The target was a glycosyltransferase 2-like domain-containing protein from Methylobacterium tardum, possibly a single domain of it, with the sequence: MNTSGQTICLSMIVKNEAHCIRRCLDSVRPIIDHWVIVDTGSTDGTQDVIRSAMADLPGRLVERPWVDFAHNRSEALALARPHGTYSLIIDADDELVIPPGFTIPKLDIPSYSFTISDRHTEYARIQLVSNALSWC

The starting binder was an antibody Fv comprising heavy and light variable domains: VH: EVQLVQSGAEVKKPGESLKISCKGSGYTFTDHGLGWVRQMPGKGLEWMGIIWPNANIARYSPSFQGQVTISADKSISTAYLQWSSLKASDTAMYYCARGDDKHQAFAFWGQGTLVTVSS VL: DIVMTQSPDSLAVSLGERATINCKSSQSLDYDDDSKSYLAWYQQKPGQPPKLLIYWASKRVSGVPDRFSGSGSGTDFTLTISSLQAEDVAVYYCQQYSGYPRTFGQGTKVEIK

In silico complex, binder last:
């Protein structure tokens, strides 16, 4: 929760990410207030890592069949929508890097993009979306 | 088999610093968050905040933000609750507690550390 | 914060009789998609840490006697002790863990009449 009383719900879709998902989850826990993670058929222990890593924050792990990215992403966003002012979208193999002293400002636009750094490239991707709108 | 063992009772004066501890055993300490709960004399339970020891990241209930420091030393499986300057109103019992892996309710509790702050 | 209100503040019950404790939250503790209420009940005896009795509003922890039962959903919850025993003298707390931060009710002291 920021100083304006706004909240952030994590929204993720995952499959077979046991080897990396804890690092991702550790990076977002300081700024989220709720979490929804949709597992689409993990067989490598991903669910157990999620339950352990997220045990002390309100949220849930949901099992759903894989259909396609658009369907599963829209479903995960719909499940997260009631549980925050905004939803944070991040892939299990990414890690959020928060600069020292950074605090979440008042959020007032439909979406925010984050800089993604991958090896020697940087690009922007929408990662924080307003739950006042329907996303798909 | 999960055990949380806290440091002993403390008697302090206002203005003094204090660091109390909670040592976890019987589980992988770095895999779980460890919460702190205050109980003032004759009063109920208040959740203060949590430490995730693997990254040493703490998060606080709004009413405790800036009032205490929560930290951990994962090399010795120990979490800490710390005051830089105690007040008489900090007199309380302090518990550490851990959520269950599956249902998240506080299944595991330390024995408590009584902190008494008086002139 | 989600406010948890217990009633009564104290309760005197004869041995073998039913004790009923109510807990009300300022907002729903349910998720639409899993049919669980994120409400726990704890027992605290004098000089001891709290002990978890009930999770998900109605699930009894292994080893907790059958006389303890939890019920309710949404915003209204009840802990029932069907036949009070001497060792049940304690303060009982409800706790929500549906929202951040976690919050407790103010407690209900149960005594033998």
């Amino acid at each position: 929760m920021n100083t304006s009383g706004q909240t952030i719900c994590l929204s993720m879709i995952v499959k077979n990410e046991a080897h990396c998902i804890r690092r991702c989850l550790d990076s977002v826990r300081p700024i989220i207030d709720h979490w929804v993670i949709v597992d689409t058929g993990s067989t490598d222990g991903t669910q157990d890592v999620i339950r352990s890593a997220m045990a002390d924050l309100p949220g849930r792990l949901v099992e759903r069949p894989w259909v396609d990215f658009a369907h599963n992403r829209s479903e995960a966003l719909a499940l997260a929508r009631p549980h925050g002012t905004y939803s944070l979208i991040i892939d299990a193999d990414d890690e959020l890097v928060i600069p020292p002293g950074f605090t979440i400002p008042k959020l007032d636009i439909p979406s925010y993009s984050f800089t993604i750094s991958d090896r020697h490239t940087e690009y922007a991707r929408i990662q924080l979306v307003s739950n006042a709108l329907s996303w798909c | 088999e999960v055990q949380l063992v806290q440091s002993g009772a403390e008697v302090k004066k206002p203005g003094e610093s204090l660091k109390i501890s909670c040592k976890g055993s019987g589980y992988t300490f770095t895999d779980h968050g460890l919460g702190w709960v205050r109980q003032m004399p004759g009063k109920g339970l208040e959740w203060m905040g949590i430490i995730w020891p693997n990254a040493n990241i703490a998060r606080y209930s709004p009413s405790f933000q800036g009032q205490v420091t929560i930290s951990a030393d994962k090399s010795i499986s120990t979490a800490y609750l710390q005051w830089s300057s105690l007040k008489a109103s900090d007199t309380a019992m302090y518990y550490c507690a851990r959520g269950d892996d599956k249902h998240q309710a506080f299944a595991f509790w330390g024995q408590g550390t009584l902190v008494t702050v008086s002139s | 914060d989600i406010v948890m209100t217990q009633s009564p503040d104290s309760l005197a019950v004869s041995l073998g009789e039913r004790a009923t404790i109510n807990c009300k939250s300022s907002q729903s503790l349910d998720y639409d998609d899993d049919s669980k209420s994120y409400l726990a009940w704890y027992q605290q005896k004098p000089g001891q840490p709290p002990k978890l009795l009930i999770y998900w509003a109605s699930k009894r922890v292994s080893g907790v006697p059958d006389r303890f039962s939890g019920s309710g959903s949404g915003t209204d919850f009840t802990l029932t002790i069907s036949s009070l025993q001497a060792e049940d003298v304690a303060v009982y707390y409800c706790q929500q863990y549906s929202g951040y931060p976690r919050t407790f009710g103010q407690g209900t002291k149960v005594e033998i009449k």

All structures and binding effects described here were computed, and none was measured. Residues were numbered sequentially along each chain, and those of the antibody are labelled heavy or light.

The site centred on the target loop from Ala55 to Pro58 and the neighbouring helices and strands. Heavy Asp31 and heavy Arg59 formed salt bridges with target Arg22 and Asp33, respectively, while heavy Trp52 lay against target Arg29 and Leu57. On the strands, light Tyr31 hydrogen-bonded to target His34, and light Asp33 paired with target Arg60.

With heavy p.Trp52Phe, the first candidate was expected to bind more strongly than the starting design. The smaller ring in CDR-H2 kept its contacts with target Arg29 and Leu57 and added Pro30, suggesting a closer fit. Elsewhere, heavy Asp101 met target Ser52, while heavy Asp31 and heavy Arg59 lost hydrogen bonds to target Ser52 and Arg29. This candidate became the running best.

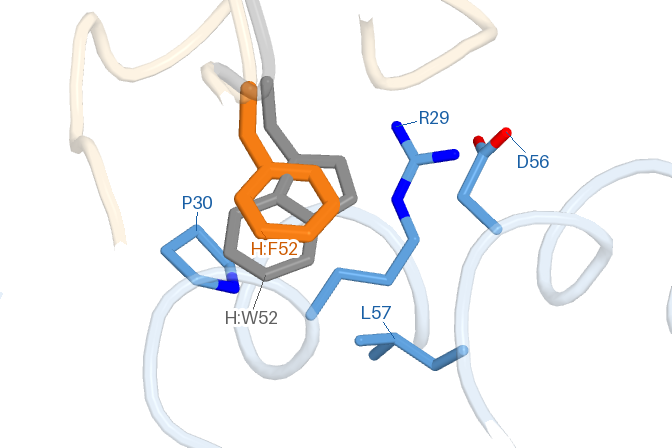
Heavy p.Trp52Phe beside target Arg29, Pro30, Asp56 and Leu57, with the old side chain gray, the new one orange and target residues blue. The close-ups each come from a single predicted structure, whose polar contacts are dashed; the discussion ignores those that don't recur across predictions.

Together, heavy p.Asp31Tyr, heavy p.Asp101Glu and light p.Asp33Tyr were predicted to hinder binding severely. Heavy Asp31 and light Asp33 had paired with target Arg22 and Arg60, and heavy Asp101 had touched target Ser52. Lost charge pairing was a plausible cause, but the complex could not be modelled reliably and the effects could not be separated.

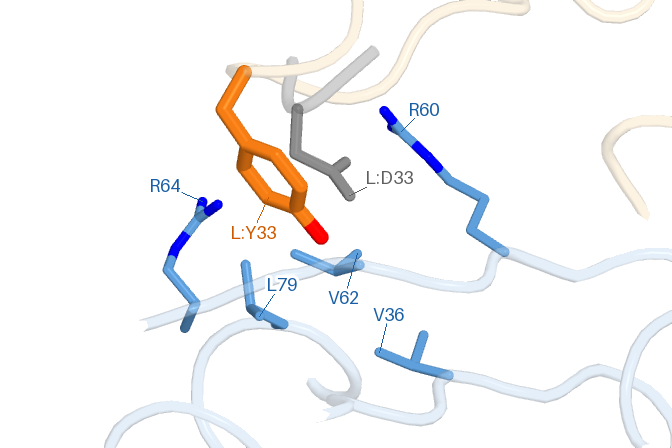
Light p.Asp33Tyr with target Arg60, Val62, Arg64 and Leu79.

When heavy p.Asp31Ile, p.Phe52Met and p.Gly99Asn were introduced, predicted binding weakened. Heavy Ile31 touched target Arg22 without the salt bridge, heavy Met52 exchanged target Pro30 and Leu57 for Asp56, and heavy Asn99 hydrogen-bonded to the backbone of target Ala55. The antibody shifted, and heavy Arg59 gained a salt bridge to target Asp56 but lost its bonds to the target backbone at Pro30 and Ile32. Heavy Gly33 also lost its bond to target Asp56, and the gains apparently failed to compensate.

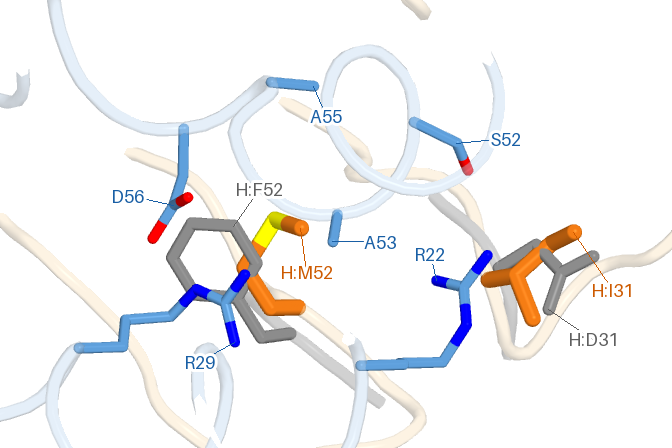
Heavy p.Phe52Met and p.Asp31Ile among target Arg22, Arg29, Ser52 and Asp56.

According to the model, light p.Asp33Tyr alone probably impaired recognition greatly. The CDR-L1 aspartate had rested against target Arg60 and Leu79, forming a salt bridge with the arginine, whereas the tyrosine variant could not be placed with confidence. A bulky neutral ring presumably suited this basic patch poorly, which could also account for the earlier combination containing it.

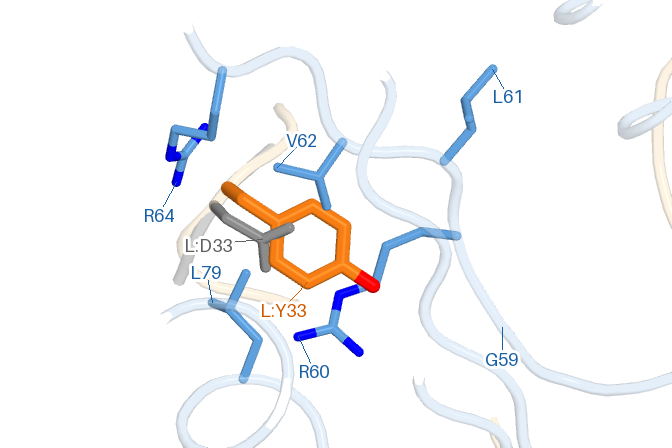
Light p.Asp33Tyr near target Gly59, Arg60, Arg64 and Leu79, overlaid on the earlier pose.

Heavy p.Asp100Trp appeared highly detrimental to predicted binding. The CDR-H3 aspartate had only grazed target Ala55, and no dependable pose emerged with tryptophan. Direct contacts did not explain so large a loss.

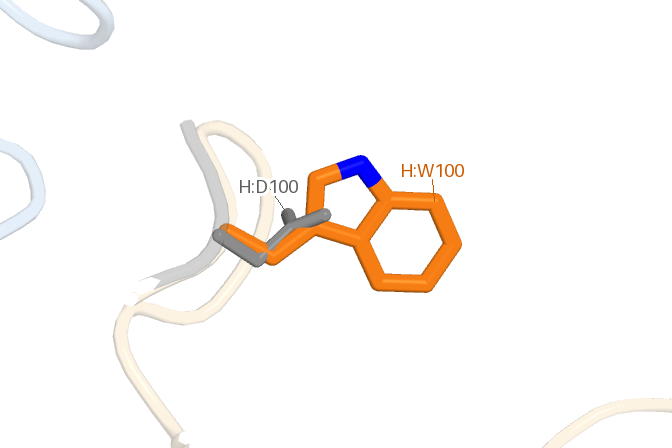
Heavy p.Asp100Trp, with no target residue close enough to be drawn.

With light p.Asp33Leu, binding was expected to fall far below that of the running best. Leucine might in principle have suited target Leu79, but it could not retain the salt bridge to target Arg60, and its placement was uncertain. Since leucine is much smaller than tyrosine, the missing carboxylate seemed a likelier shared cause than bulk.

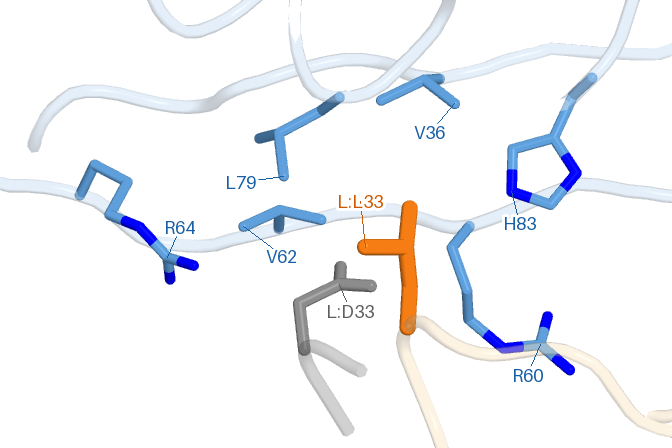
Light p.Asp33Leu beside target Arg60, Arg64, Leu79 and His83.

For this binder, light p.Tyr97Gly was predicted to hinder binding greatly. The tyrosine had made only marginal contact with target Pro58, and the glycine variant gave no trustworthy complex. The ring may have supported the shape of CDR-L3, a role that flexible glycine would fill poorly.

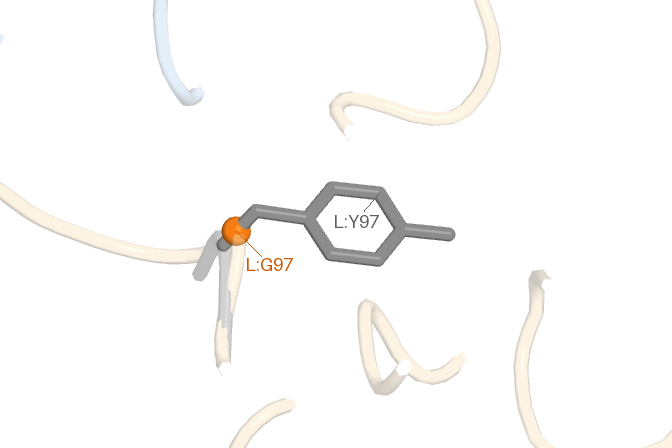
Light p.Tyr97Gly overlaid on the earlier pose, with no target residue near enough to show.

When heavy p.Ile57Asp, heavy p.Asp100Glu and light p.Gly99Phe were introduced, modelled binding weakened sharply. Heavy Ile57 had covered target Pro30, while heavy Asp100 and light Gly99 had scarcely reached target Ala55 and Pro58. The new contacts could not be established. A charge against proline or a ring in place of glycine could each have been costly, but neither was tested alone.

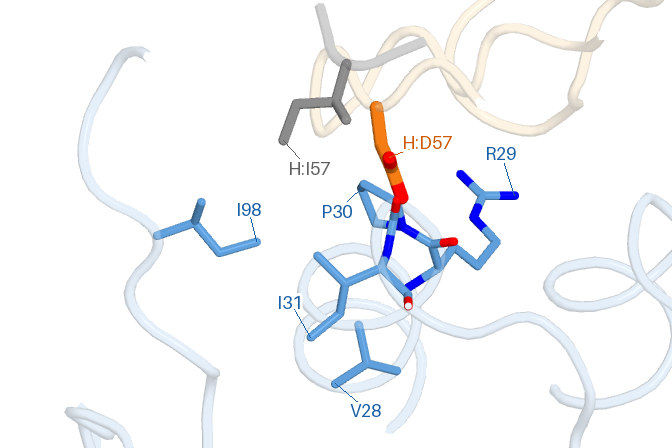
Heavy p.Ile57Asp near target Arg29, Pro30 and Ile31, overlaid on the earlier pose.

In the model, heavy p.Gly99Glu probably impaired recognition severely. The glycine had sat just within reach of target Asp56, and no convincing arrangement was found for its replacement. Glutamate would add both volume and negative charge near that aspartate, so crowding or repulsion was a reasonable inference.

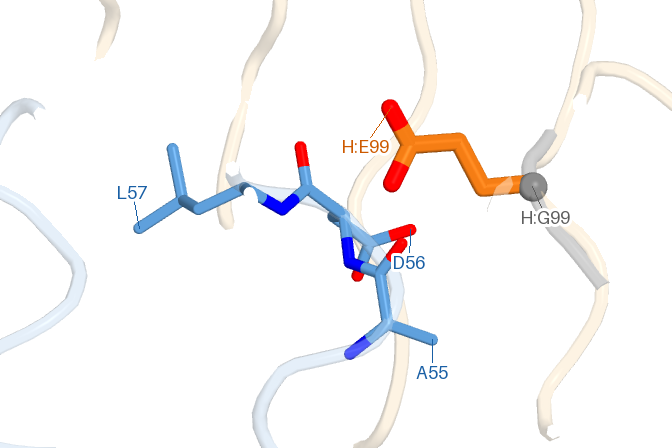
Heavy p.Gly99Glu beside target Ala55, Asp56 and Leu57, overlaid on the earlier pose.

Heavy p.Phe52Ile appeared strongly detrimental to computed binding. Phenylalanine had contacted target Arg29, Pro30 and Leu57, whereas isoleucine left the docking uncertain. Taken with the tryptophan and methionine variants, this suggested that the surface favored a flat aromatic ring and that hydrophobicity alone was insufficient.

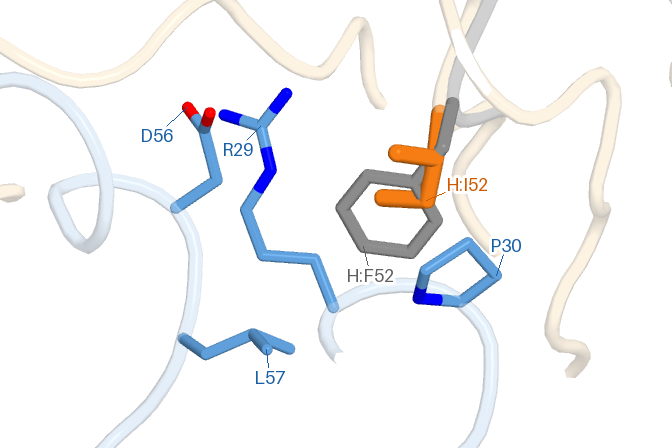
Heavy p.Phe52Ile against target Arg29, Pro30 and Leu57, overlaid on the earlier pose.

Once heavy p.Arg59Tyr, heavy p.Asp100Leu and light p.Asp33Trp were combined, binding was expected to decrease greatly relative to the running best. Heavy Arg59 had paired with target Asp33 and bonded to the target backbone at Pro30 and Ile32, a network that tyrosine could hardly reproduce. The candidate also gave up the charge facing target Arg60 and the aspartate near target Ala55. It yielded no reliable structure, and each change's share remained unknown.

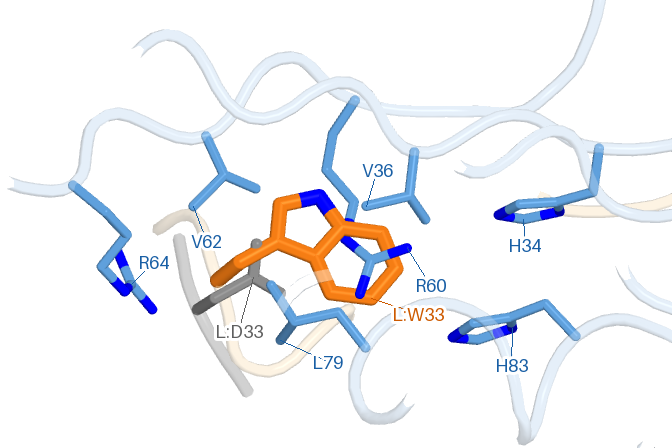
Light p.Asp33Trp among target His34, Arg60, Arg64 and Leu79, overlaid on the earlier pose.

The combination of heavy p.His32Phe, heavy p.Gln104Arg and light p.Tyr31Asp was predicted to hinder binding severely. In the running best, heavy Gln104 had bonded to the backbone of target Met54 and Leu57, and light Tyr31 had lain against target His34, Arg60 and His83; heavy His32 was peripheral. Disturbing those bonds or removing the tyrosine ring may have mattered, although no credible pose was available to show it.

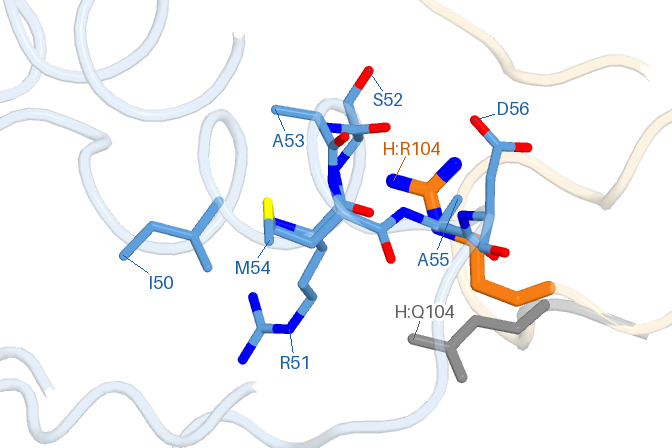
Heavy p.Gln104Arg near target Met54, Ala55 and Asp56, overlaid on the earlier pose.

When heavy p.His32Leu was introduced, predicted binding became far weaker. The CDR-H1 histidine had only brushed target Arg29, Ser52 and Asp56, and the leucine variant could not be positioned reliably. These slight contacts left the loss unexplained, though a planar ring may have been needed there.

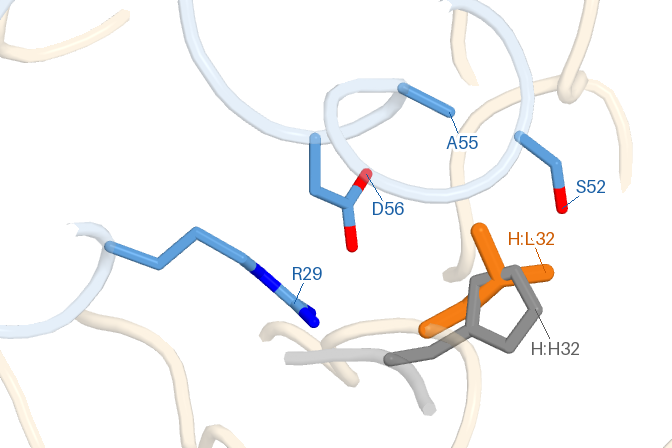
Heavy p.His32Leu with target Arg29, Ser52, Ala55 and Asp56.

According to the model, light p.Tyr100Arg probably impaired recognition. In the running best, this CDR-L3 tyrosine had rested on target Asp33. Arginine formed a salt bridge with that residue, bonded to the backbone of target Ile32 and touched target Pro58. The added polar contacts may not have repaid the cost of removing water from a charged group, and the running best still carried only heavy p.Trp52Phe.

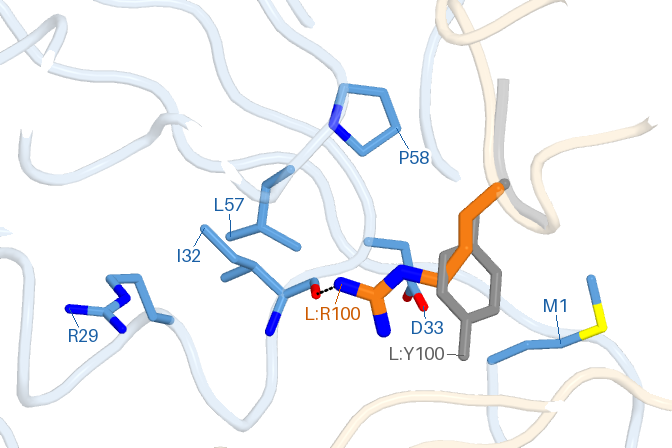
Light p.Tyr100Arg beside target Ile32, Asp33 and Pro58.

Light p.Tyr100Leu appeared beneficial to predicted binding. In place of the tyrosine's contact with target Asp33, leucine settled against target Leu57 and Pro58, suggesting that a compact nonpolar side chain suited this loop. Heavy Arg59 and heavy Gln104 also gained hydrogen bonds to the target backbone at Arg29 and Gly59, respectively. The change was carried into the running best.

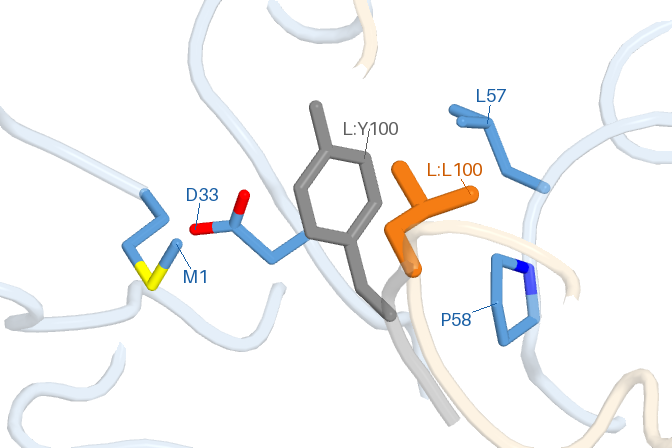
Light p.Tyr100Leu beside target Asp33, Leu57 and Pro58.

With heavy p.Asp31Tyr, heavy p.His32Tyr and light p.Arg102Leu, binding was expected to increase relative to the running best. Heavy Tyr31 lost the salt bridge to target Arg22 but kept the packing and backbone hydrogen bond. Heavy Tyr32 extended the histidine's contact with target Ser52 to Ala55, consistent with a preference for a ring. Light Leu102 gave up a hydrogen bond to the backbone of target Ala55 and only skimmed Pro58, while heavy Asp101 left target Ser52. Broader aromatic packing may have outweighed these losses, but no single change could be credited, and all three were kept.

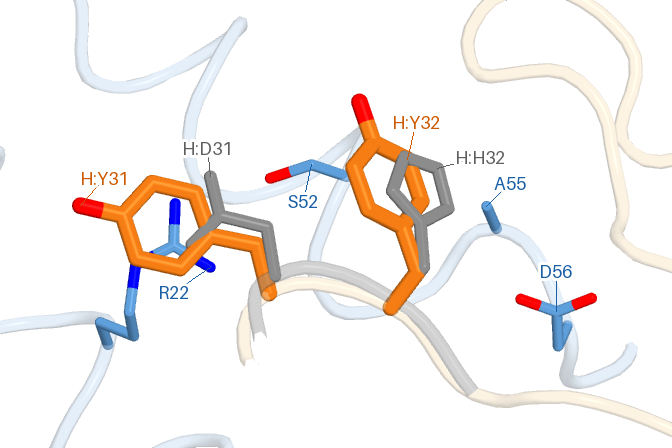
Heavy p.Asp31Tyr and p.His32Tyr with target Arg22, Ser52, Ala55 and Asp56.

The best design overall thus carried heavy p.Asp31Tyr, p.His32Tyr and p.Trp52Phe with light p.Tyr100Leu and p.Arg102Leu. Its interface was modelled with confidence, and it was predicted to bind far better than the starting antibody. Its sequence was: VH: EVQLVQSGAEVKKPGESLKISCKGSGYTFTYYGLGWVRQMPGKGLEWMGIIFPNANIARYSPSFQGQVTISADKSISTAYLQWSSLKASDTAMYYCARGDDKHQAFAFWGQGTLVTVSS VL: DIVMTQSPDSLAVSLGERATINCKSSQSLDYDDDSKSYLAWYQQKPGQPPKLLIYWASKRVSGVPDRFSGSGSGTDFTLTISSLQAEDVAVYYCQQYSGLPLTFGQGTKVEIK

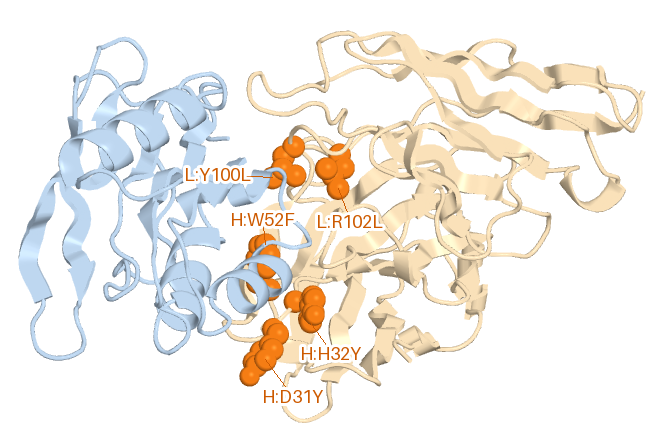
The whole final complex, with the target pale blue, the binder pale orange and side chains that differ from the start as orange spheres.

Overall, the predictions favored a binder that combined specific charge pairs with aromatic and nonpolar packing. An aspartate was preferred at light 33, which ultimately paired with target Arg60 and Arg64. Packing was best served by phenylalanine at heavy 52 against target Arg29 and Leu57, leucine at light 100 against target Pro58, and a ring at heavy 32 near target Ser52. Heavy Arg59 at target Asp33, heavy Ile57 at target Pro30, heavy Gln104 at target Ala55 and light Tyr31 at target His34 also carried the interface, although none was varied alone. The salt bridge to target Arg22 was dispensable, at least in the final combination.

The predictions disfavored neutral replacements for light Asp33, isoleucine at heavy 52, leucine at heavy 32, arginine at light 100 and an acidic side chain in place of heavy Gly99, next to target Asp56. They also favored leaving heavy Asp100 and light Tyr97 intact, since sparse contact with the target did not make a position safe to change.